An arginine in a loop is the landmark of this site, lying between helices that carry several more arginines and a small nonpolar patch. It belongs to the target, a MarR family transcriptional regulator from Microbacteriaceae, and the binder set against it is a helical minibinder of 83 residues.

Target sequence: MTDHDLRGTLGDLVTAGHRLTRLAAHEVGGTSSPAVWRTLSVLVTWPGGMRLGALAERSRVSQPTTTKIVRSLVAQGWIAQVTDPSDARATLLEITSAGRSALGDWRDRLATALVPRFADLPADDVAVLARAVEIVMLRVDGEPAPAPAGD

Starting binder: GEEELFIFLANLADELYYVRGNPREFSRVLVSALREARRRFGSAEAAIEAVREAPDFFKEDVRKVFLEHLGDAIDEFLREVSR

Predicted structure:
């Protein structure tokens, strides 16, 4: 296998991940919002919280839309606004335990919604999928490579 | 209500961001959104009206691609509805 074969496979895997998420959200129905859950997903990876501007930069929607999503999630108790310990004038957004639970439940609903599309897979194919996930998770949880010098 | 429309449009913006560089996938997502909007809002006309409110939710590069695809996506959607 050449680097081009690996690159193509990784590109296809990224595309497949996006399609799976979109498909699952569609099957769960209109009450489920990938944009909302993505906002929570970003916050869960930043345990110390982040400012609204930083969250909006990591968002796939406009900044005004990010602000409205955050206001809704604060009202629901899934995000808390806390004072930055290092700067009393700054507000950080943190996911709450209720928000973490809601995100976990949503992810479980996505997986359940996908099952019928995969229910006829033989056990060997399910094992291939499980192995692929394992490989990916080991590589993305590892220490990031340094940025290439001067390139 | 209006909350349902907001959530629908925020979701659409999030999905279209992923595919903004892929015209085929962008078109598929947009037609799929029109089908979903019809189910949620009750008619083809309501679906088109809902999706037309989407550009304010988009980052600028997504908005430009959306405007390029919207007409064709509506045409495809309406052909499906009329069958």
């Amino acid at each position: 296998m050449t680097d081009h074969d690996l690159r193509g496979t990784l590109g296809d895997l990224v595309t497949a991940g996006h399609r799976l998420t979109r498909l699952a959200a569609h099957e769960v129905g209109g009450t489920s919002s990938p944009a909302v859950w993505r906002t929570l997903s970003v916050l869960v990876t930043w345990p110390g919280g982040m400012r609204l501007g930083a969250l909006a930069e990591r968002s796939r929607v406009s900044q005004p839309t990010t602000t409205k999503i955050v206001r809704s999630l604060v009202a629901q108790g899934w995000i808390a606004q806390v004072t930055d310990p290092s700067d009393a004038r700054a507000t950080l957004l943190e996911i709450t335990s209720a928000g973490r639970s809601a995100l976990g439940d949503w992810r479980d609903r996505l997986a359940t919604a996908l099952v019928p599309r995969f229910a006829d897979l033989p056990a060997d194919d399910v094992a291939v999928l499980a192995r692929a996930v394992e490989i990916v998770m080991l590589r993305v949880d590892g220490e990031p490579a340094p940025a290439p010098a001067g390139d | 209500g209006e909350e349902e429309l907001f959530i629908f449009l925020a979701n659409l913006a999030d999905e279209l961001y992923y595919v903004r560089g892929n015209p085929r996938e962008f078109s598929r997502v947009l037609v799929s959104a029109l089908r979903e909007a019809r189910r949620r809002f009750g008619s083809a006309e309501a679906a088109i009206e809902a999706v037309r409110e989407a550009p304010d939710f988009f980052k600028e590069d997504v908005r430009k691609v959306f405007l390029e695809h919207l007409g064709d996506a509506i045409d495809e959607f309406l052909r499906e509805v009329s069958r």

Every structure and outcome here reflects how a computational model sees the interface, and none comes from the bench.

At the outset, the binder's first helix lies across the site. Its F6 rests on target T65, K68 and I69, its N11 sits by target S33, and its D14 pairs with target R38. The landmark arginine, R60, touches binder D14, Y17, Y18 and K59. Each step makes one or more substitutions in the working design, the best binder so far, and is judged against it.

The first step, N11D, brings a large predicted gain. The asparagine, in the first helix, hydrogen-bonds to target S33 and the backbone of A35. Aspartate keeps both bonds, gives up some packing on P34, and adds a hydrogen bond from its own backbone to target R22. The shape hardly changes, so charge is the likely reason: a carboxylate suits the exposed backbone NH groups at the start of a target helix, especially with arginines nearby. D11 is carried forward.

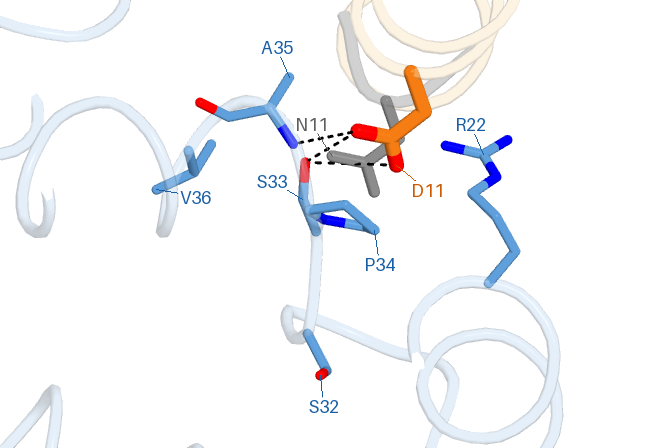
N11D beside target R22, S33, P34 and A35, with the old side chain gray, the new one orange and target residues blue. Each close-up shows one of several predicted models, with close polar atoms joined by dashes; a bond that most other predictions lack is treated as absent in the text.

Y18P follows and gives a clear predicted gain. In the loop after the first helix, the tyrosine lies against target V14, H18 and R60 and hydrogen-bonds to the V14 backbone. Proline retains only H18 and R60, while binder D14 now packs against target R38. Contacts alone hardly explain the improvement, but proline may hold the loop in a useful shape. P18 joins the working design.

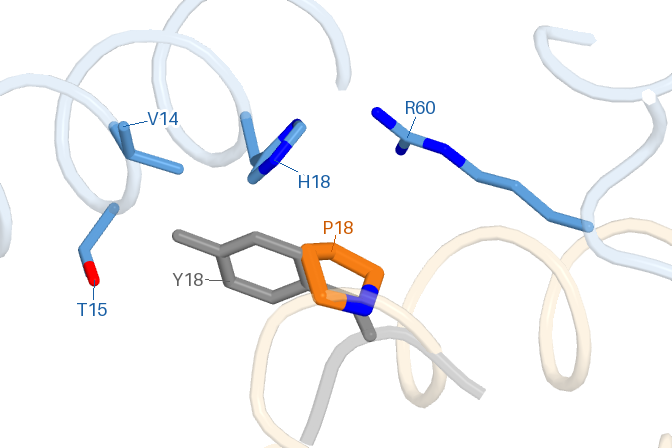
Y18P with target V14, T15, H18 and R60.

With A13K, the prediction is a large loss. The alanine sits in the first helix directly against target V61, and with lysine the model cannot place the binder reliably. There is probably little room here, and a positive charge would also be unwelcome near target R60.

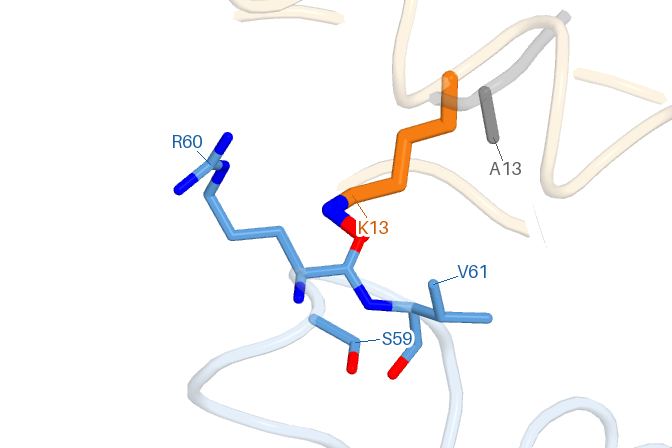
A13K with target S59, R60 and V61.

Combining D11L, Y17D and E25Q also produces a large predicted loss, and no dependable complex. Leucine cannot make the side-chain hydrogen bonds of D11, aspartate removes the ring that lies on target R60, and glutamine cannot form the salt bridge from the binder's second helix to target R19. Any of these could be responsible.

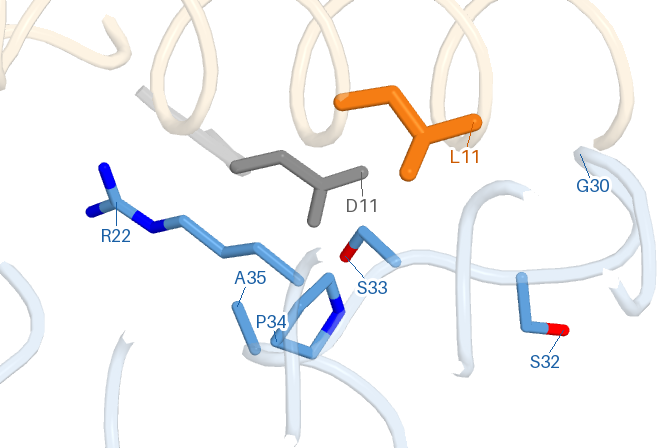
D11L with target R22, S33, P34 and A35.

F6N, D14E and E25Y together lead to a heavy predicted loss. Where phenylalanine covers target T65, K68 and I69, asparagine only grazes K68. Glutamate at 14 preserves the salt bridge to target R38 and also reaches P34 and R60. Tyrosine at 25 still lies against target T15 and R19 but has no charge to pair with the arginine. The lost packing and lost salt bridge are both plausible causes.

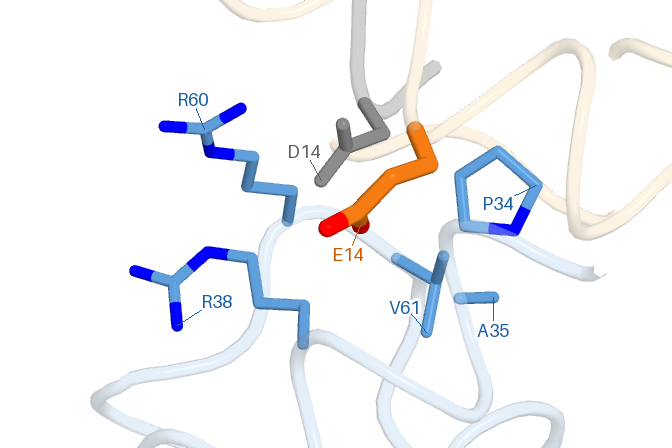
D14E with target P34, A35, R38 and R60.

The next step makes E15Q, R28L and S32E, and the prediction is essentially unchanged. Glutamine in the first helix still lies on target R22, though without the salt bridge. In the second helix, leucine removes a positive charge close to target R19 and only brushes that residue, while position 32 has no lasting contact either way. These changes may be minor or may offset each other, and none is adopted here.

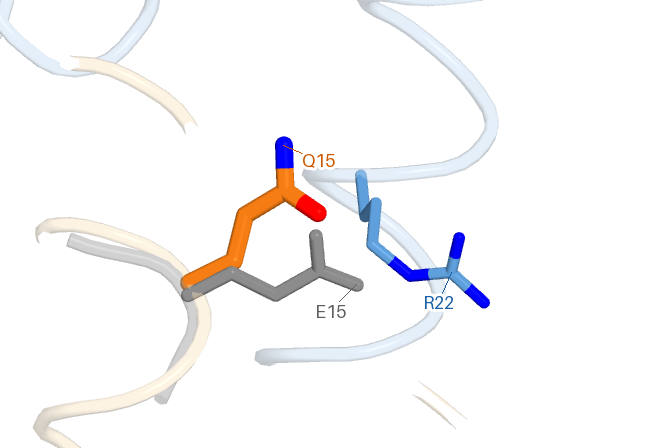
E15Q next to target R22.

For P18H, E25H and F57L, the predicted loss is large, with no reliable binding arrangement. The set replaces the loop proline beside target H18 and R60, the acid paired with target R19, and the third-helix ring resting on target T65. Leucine could in principle keep the main-chain hydrogen bond from position 57 to target S62, but the effects cannot be separated.

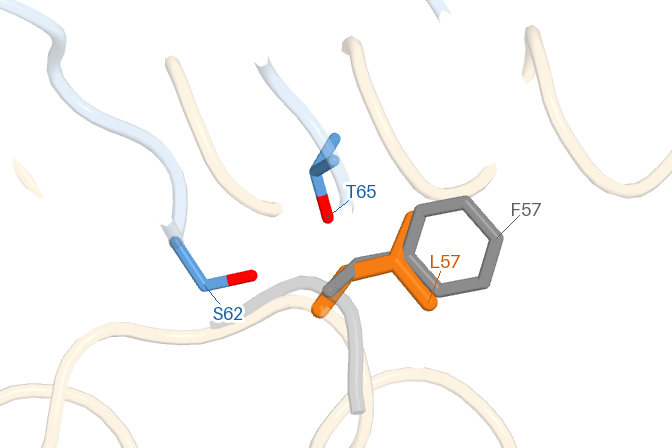
F57L with target S62 and T65.

S32E alone makes no appreciable predicted difference. Neither serine nor glutamate holds a steady contact with the target, so negative charge at this point on the second helix seems to accomplish little. The serine stays.

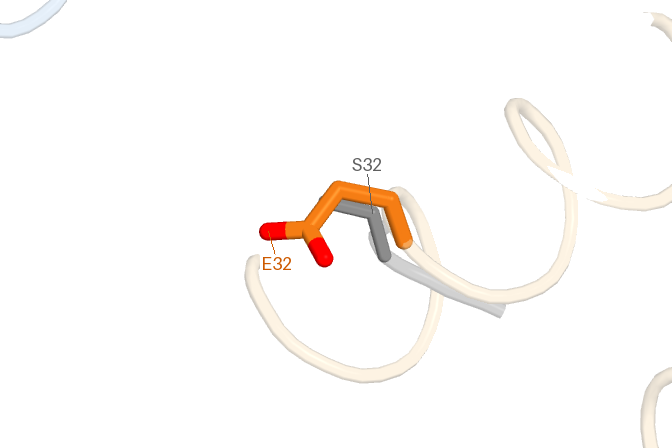
S32E, with no target residue near enough to be drawn.

E15Q, G21D and F58M as a group leave the prediction level. This time the glutamine has no steady contact with target R22, which suggests that the E15 salt bridge is dispensable. Binder loop position 21 stays clear of the target, and either side chain at 58 merely skims target S62. Binder A13 also loses its packing on target V61. The working design is left as it is.

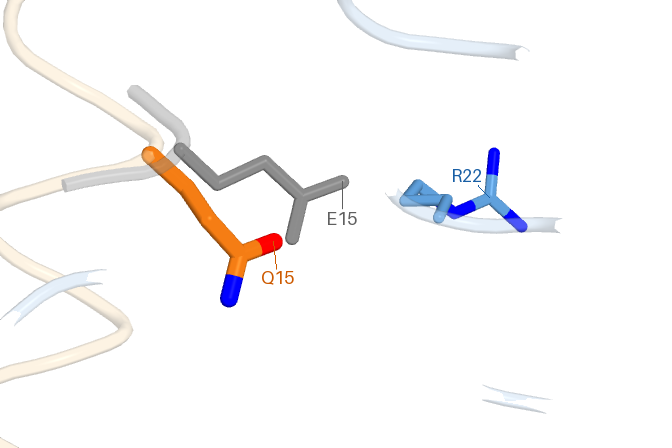
E15Q and target R22.

Taken by itself, F58M is again neutral in the prediction. Methionine, like phenylalanine, makes only glancing contact with target S62 from its loop. Elsewhere, binder D11 picks up target P34 and binder S32 hydrogen-bonds to target R22, while A13 slips off target V61. These shifts bring no net benefit, and F58 remains.

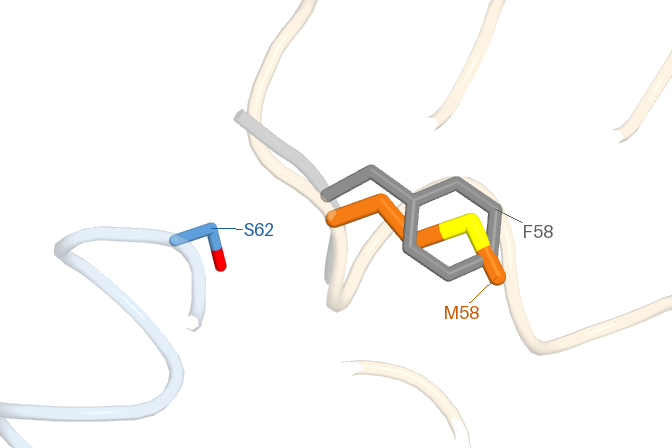
F58M beside target S62.

Introducing D11F, E15K and D56E results in a large predicted loss, and the binder has no convincing placement. Phenylalanine puts a bulky ring where the aspartate bonds to target S33 and A35, and lysine sets a positive charge opposite target R22. D56E looks milder, since that third-helix residue bonds to target S62 through its backbone, but it is not tested separately.

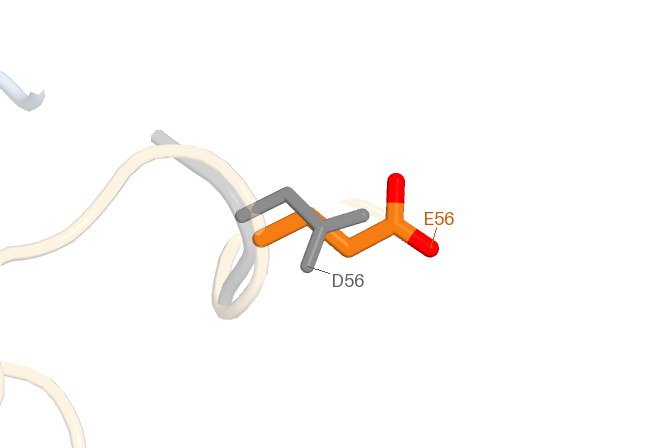
D56E laid onto the working design's pose, with no target residue near enough to be drawn.

The step with D11R, D14N and E25I likewise ends in a large predicted loss without a trustworthy complex. It removes three acids: the one at target S33, and those paired with target R38 and R19. Adding an arginine in their place plausibly spoils the charge match further, though no single substitution can be blamed.

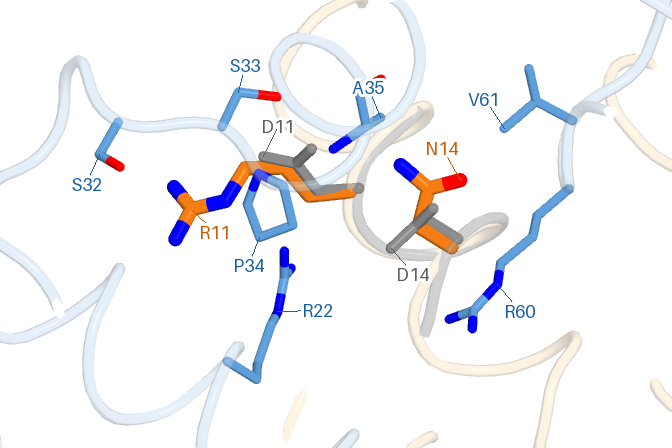
D14N and D11R laid onto the working design's pose, with target R22, S33, P34, A35 and R60.

F6E, on its own, causes a large predicted loss. The glutamate forms a salt bridge with target K68, and binder D11 gains packing on target P34, but the ring's contact with T65, K68 and I69 is gone. Even on this positively charged target, an ion pair apparently cannot substitute for covering the nonpolar patch.

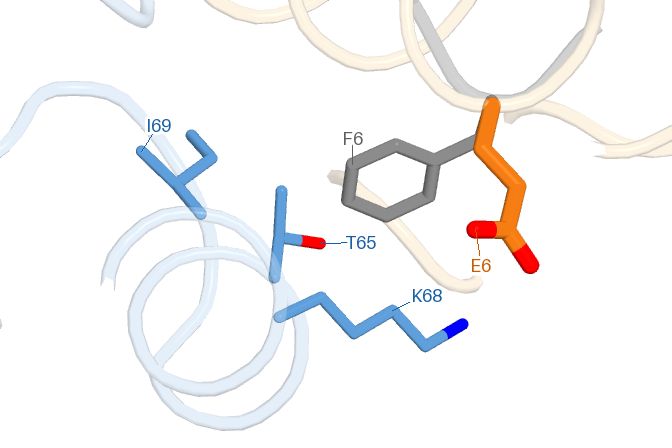
F6E with target T65, K68 and I69.

Reversing a charge with K59D incurs a steep predicted loss, and the model settles on no reliable pose. From the loop after the third helix, this lysine lies along target R60 and V61 and hydrogen-bonds to the backbone of target A56 and S59. Aspartate might seem a natural neighbour for R60, but it is short and cannot donate to backbone carbonyls. Those oxygens, at the end of a target helix, probably call for a positive group.

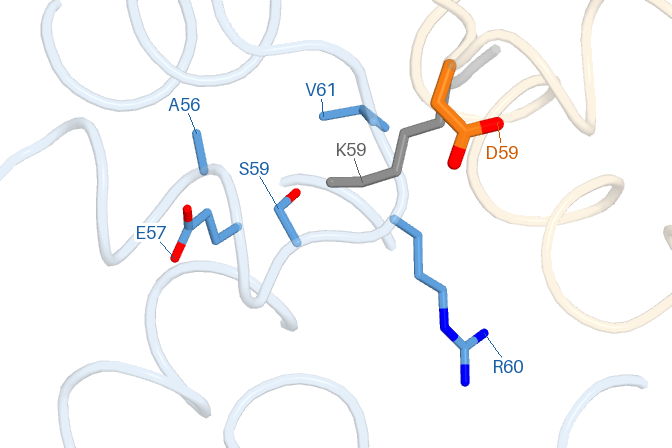
K59D laid onto the working design's pose, with target A56, S59, R60 and V61.

I7Y, made with E15Q and R28L, yields a clear predicted gain. The isoleucine in the first helix only grazes target S33 and V36, whereas tyrosine packs on V36 and reaches S72 with a hydrogen bond. As before, Q15 lies on target R22 and L28 brushes target R19. Binder D11, V19 and V29 also gain contacts with target P34, H18 and R22, respectively. Since E15Q and R28L were part of an earlier neutral set, the tyrosine is the likeliest source of the gain, although it is never tried alone. All three are carried forward.

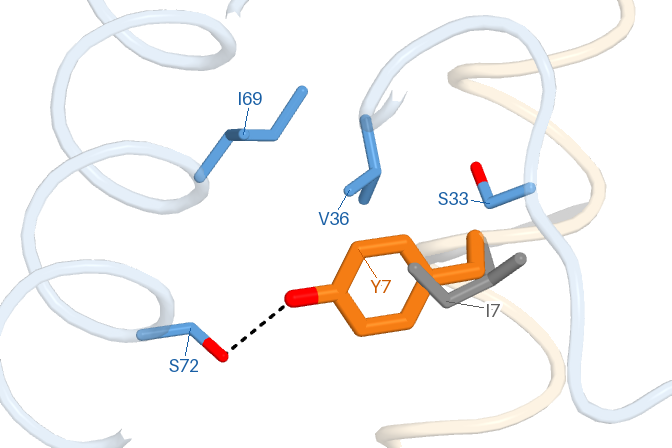
I7Y with target S33, V36, I69 and S72.

F6G brings a large predicted loss and leaves the binder without a well-defined position. Glycine offers nothing to target T65, K68 and I69, and it may also loosen the first helix. As with glutamate, the missing ring is the simplest explanation.

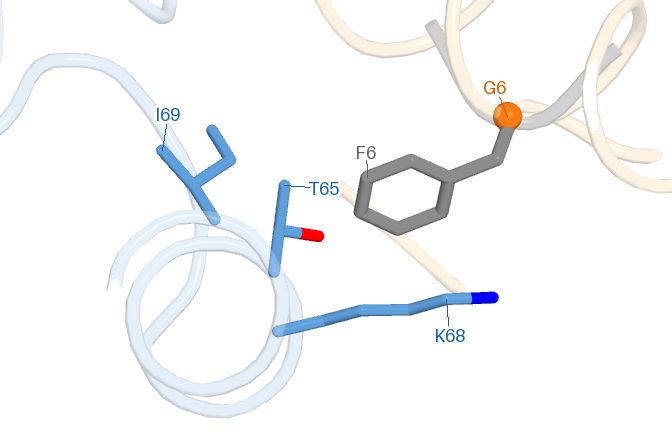
F6G laid onto the working design's pose, with target T65, K68 and I69.

The prediction holds steady with L67E. This position in the fourth helix has no persistent target contact as either leucine or glutamate, so the step says little about the interface. The leucine is retained.

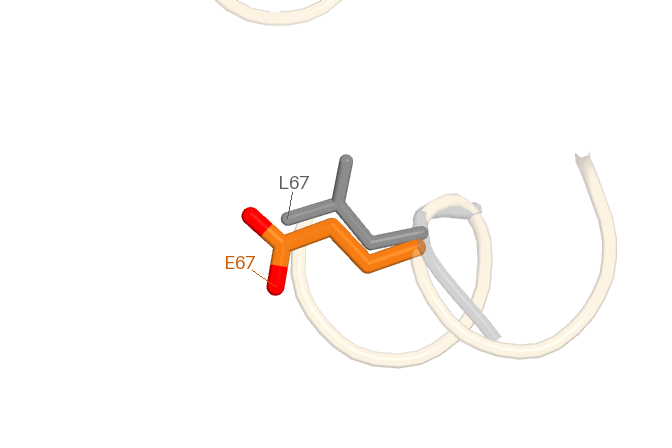
L67E, with no target residue near enough to be drawn.

A10F comes out as a large predicted loss. The alanine, in the first helix, lightly touches target A35, V61, T65 and I69, which could be read as a cavity waiting to be filled. With phenylalanine, however, no credible complex emerges. The space is probably too tight for a ring, which would push the helix away from the target.

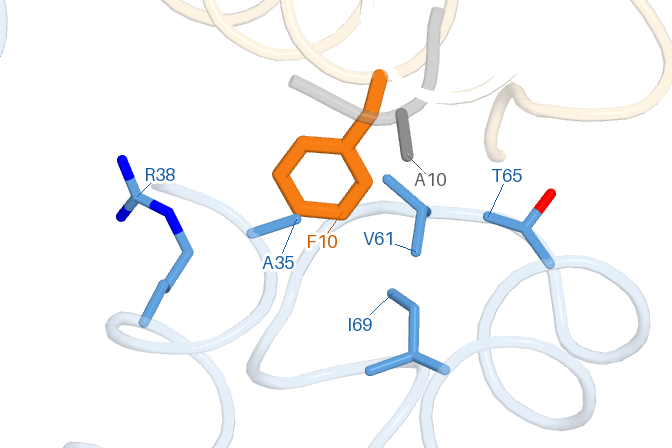
A10F with target A35, R38, V61, T65 and I69.

Making F6A, P18D and F58L together gives a large predicted loss. Alanine retains only a faint touch on target K68. Aspartate at 18 trades the proline's packing on target H18 and R60 for a salt bridge to R60, and leucine at 58 still just skims target S62. Binder D14, V19 and E25 lose their packing on target P34, H18 and T15, respectively. The result fits the other replacements of F6, though giving up the proline may contribute too.

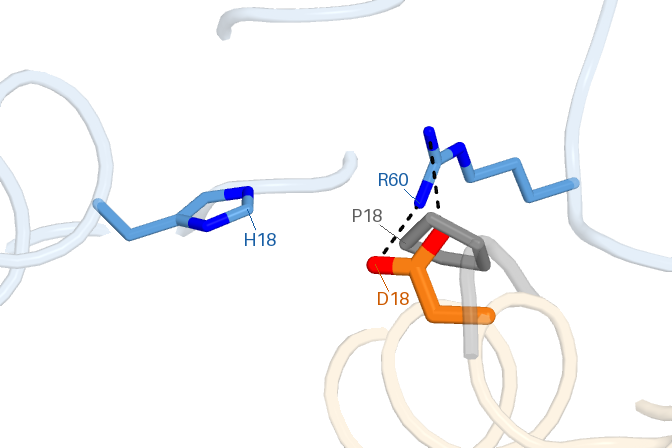
P18D with target H18 and R60.

The best design overall carries I7Y, N11D, E15Q, Y18P and R28L. It represents a large predicted gain over the start, and its interface is modelled with confidence.

Final binder: GEEELFYFLADLADQLYPVRGNPREFSLVLVSALREARRRFGSAEAAIEAVREAPDFFKEDVRKVFLEHLGDAIDEFLREVSR

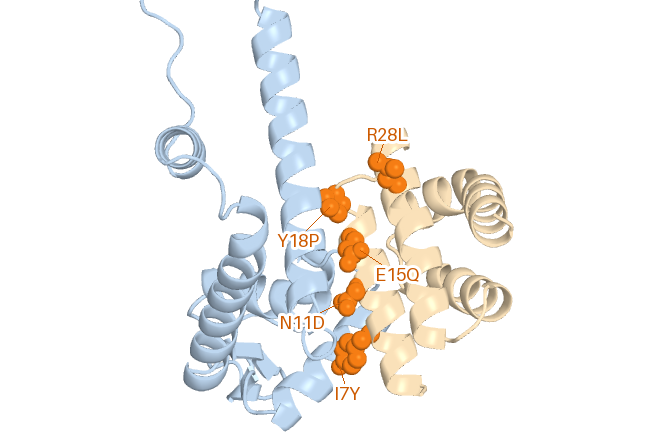
The whole final complex, with the target pale blue, the binder pale orange and side chains that differ from the start as orange spheres.

For this target, the predictions favor a first helix that lies close to the surface. It wants a large nonpolar ring at binder position 6 over target T65, K68 and I69, and probably a tyrosine at 7 to reach target V36 and S72. Positions 10 and 13 do best kept small. Aspartate is favored at 11, against target S33 and the A35 backbone, and the acids at 14 and 25 pair with target R38 and R19, although their individual contributions are untested.

Around target R60, the predictions favor proline at binder position 18 and a lysine at 59 that reaches the target backbone. Binder Y17 adds packing there, and D56 and F57 hold target S62 through their main chain. Positions 15, 21, 28, 32, 58 and 67 appear tolerant of the changes tried. The things to avoid are crowding the two alanines, stripping away the interface acids, and trading a well-packed side chain for an acid simply because a target arginine or lysine is near.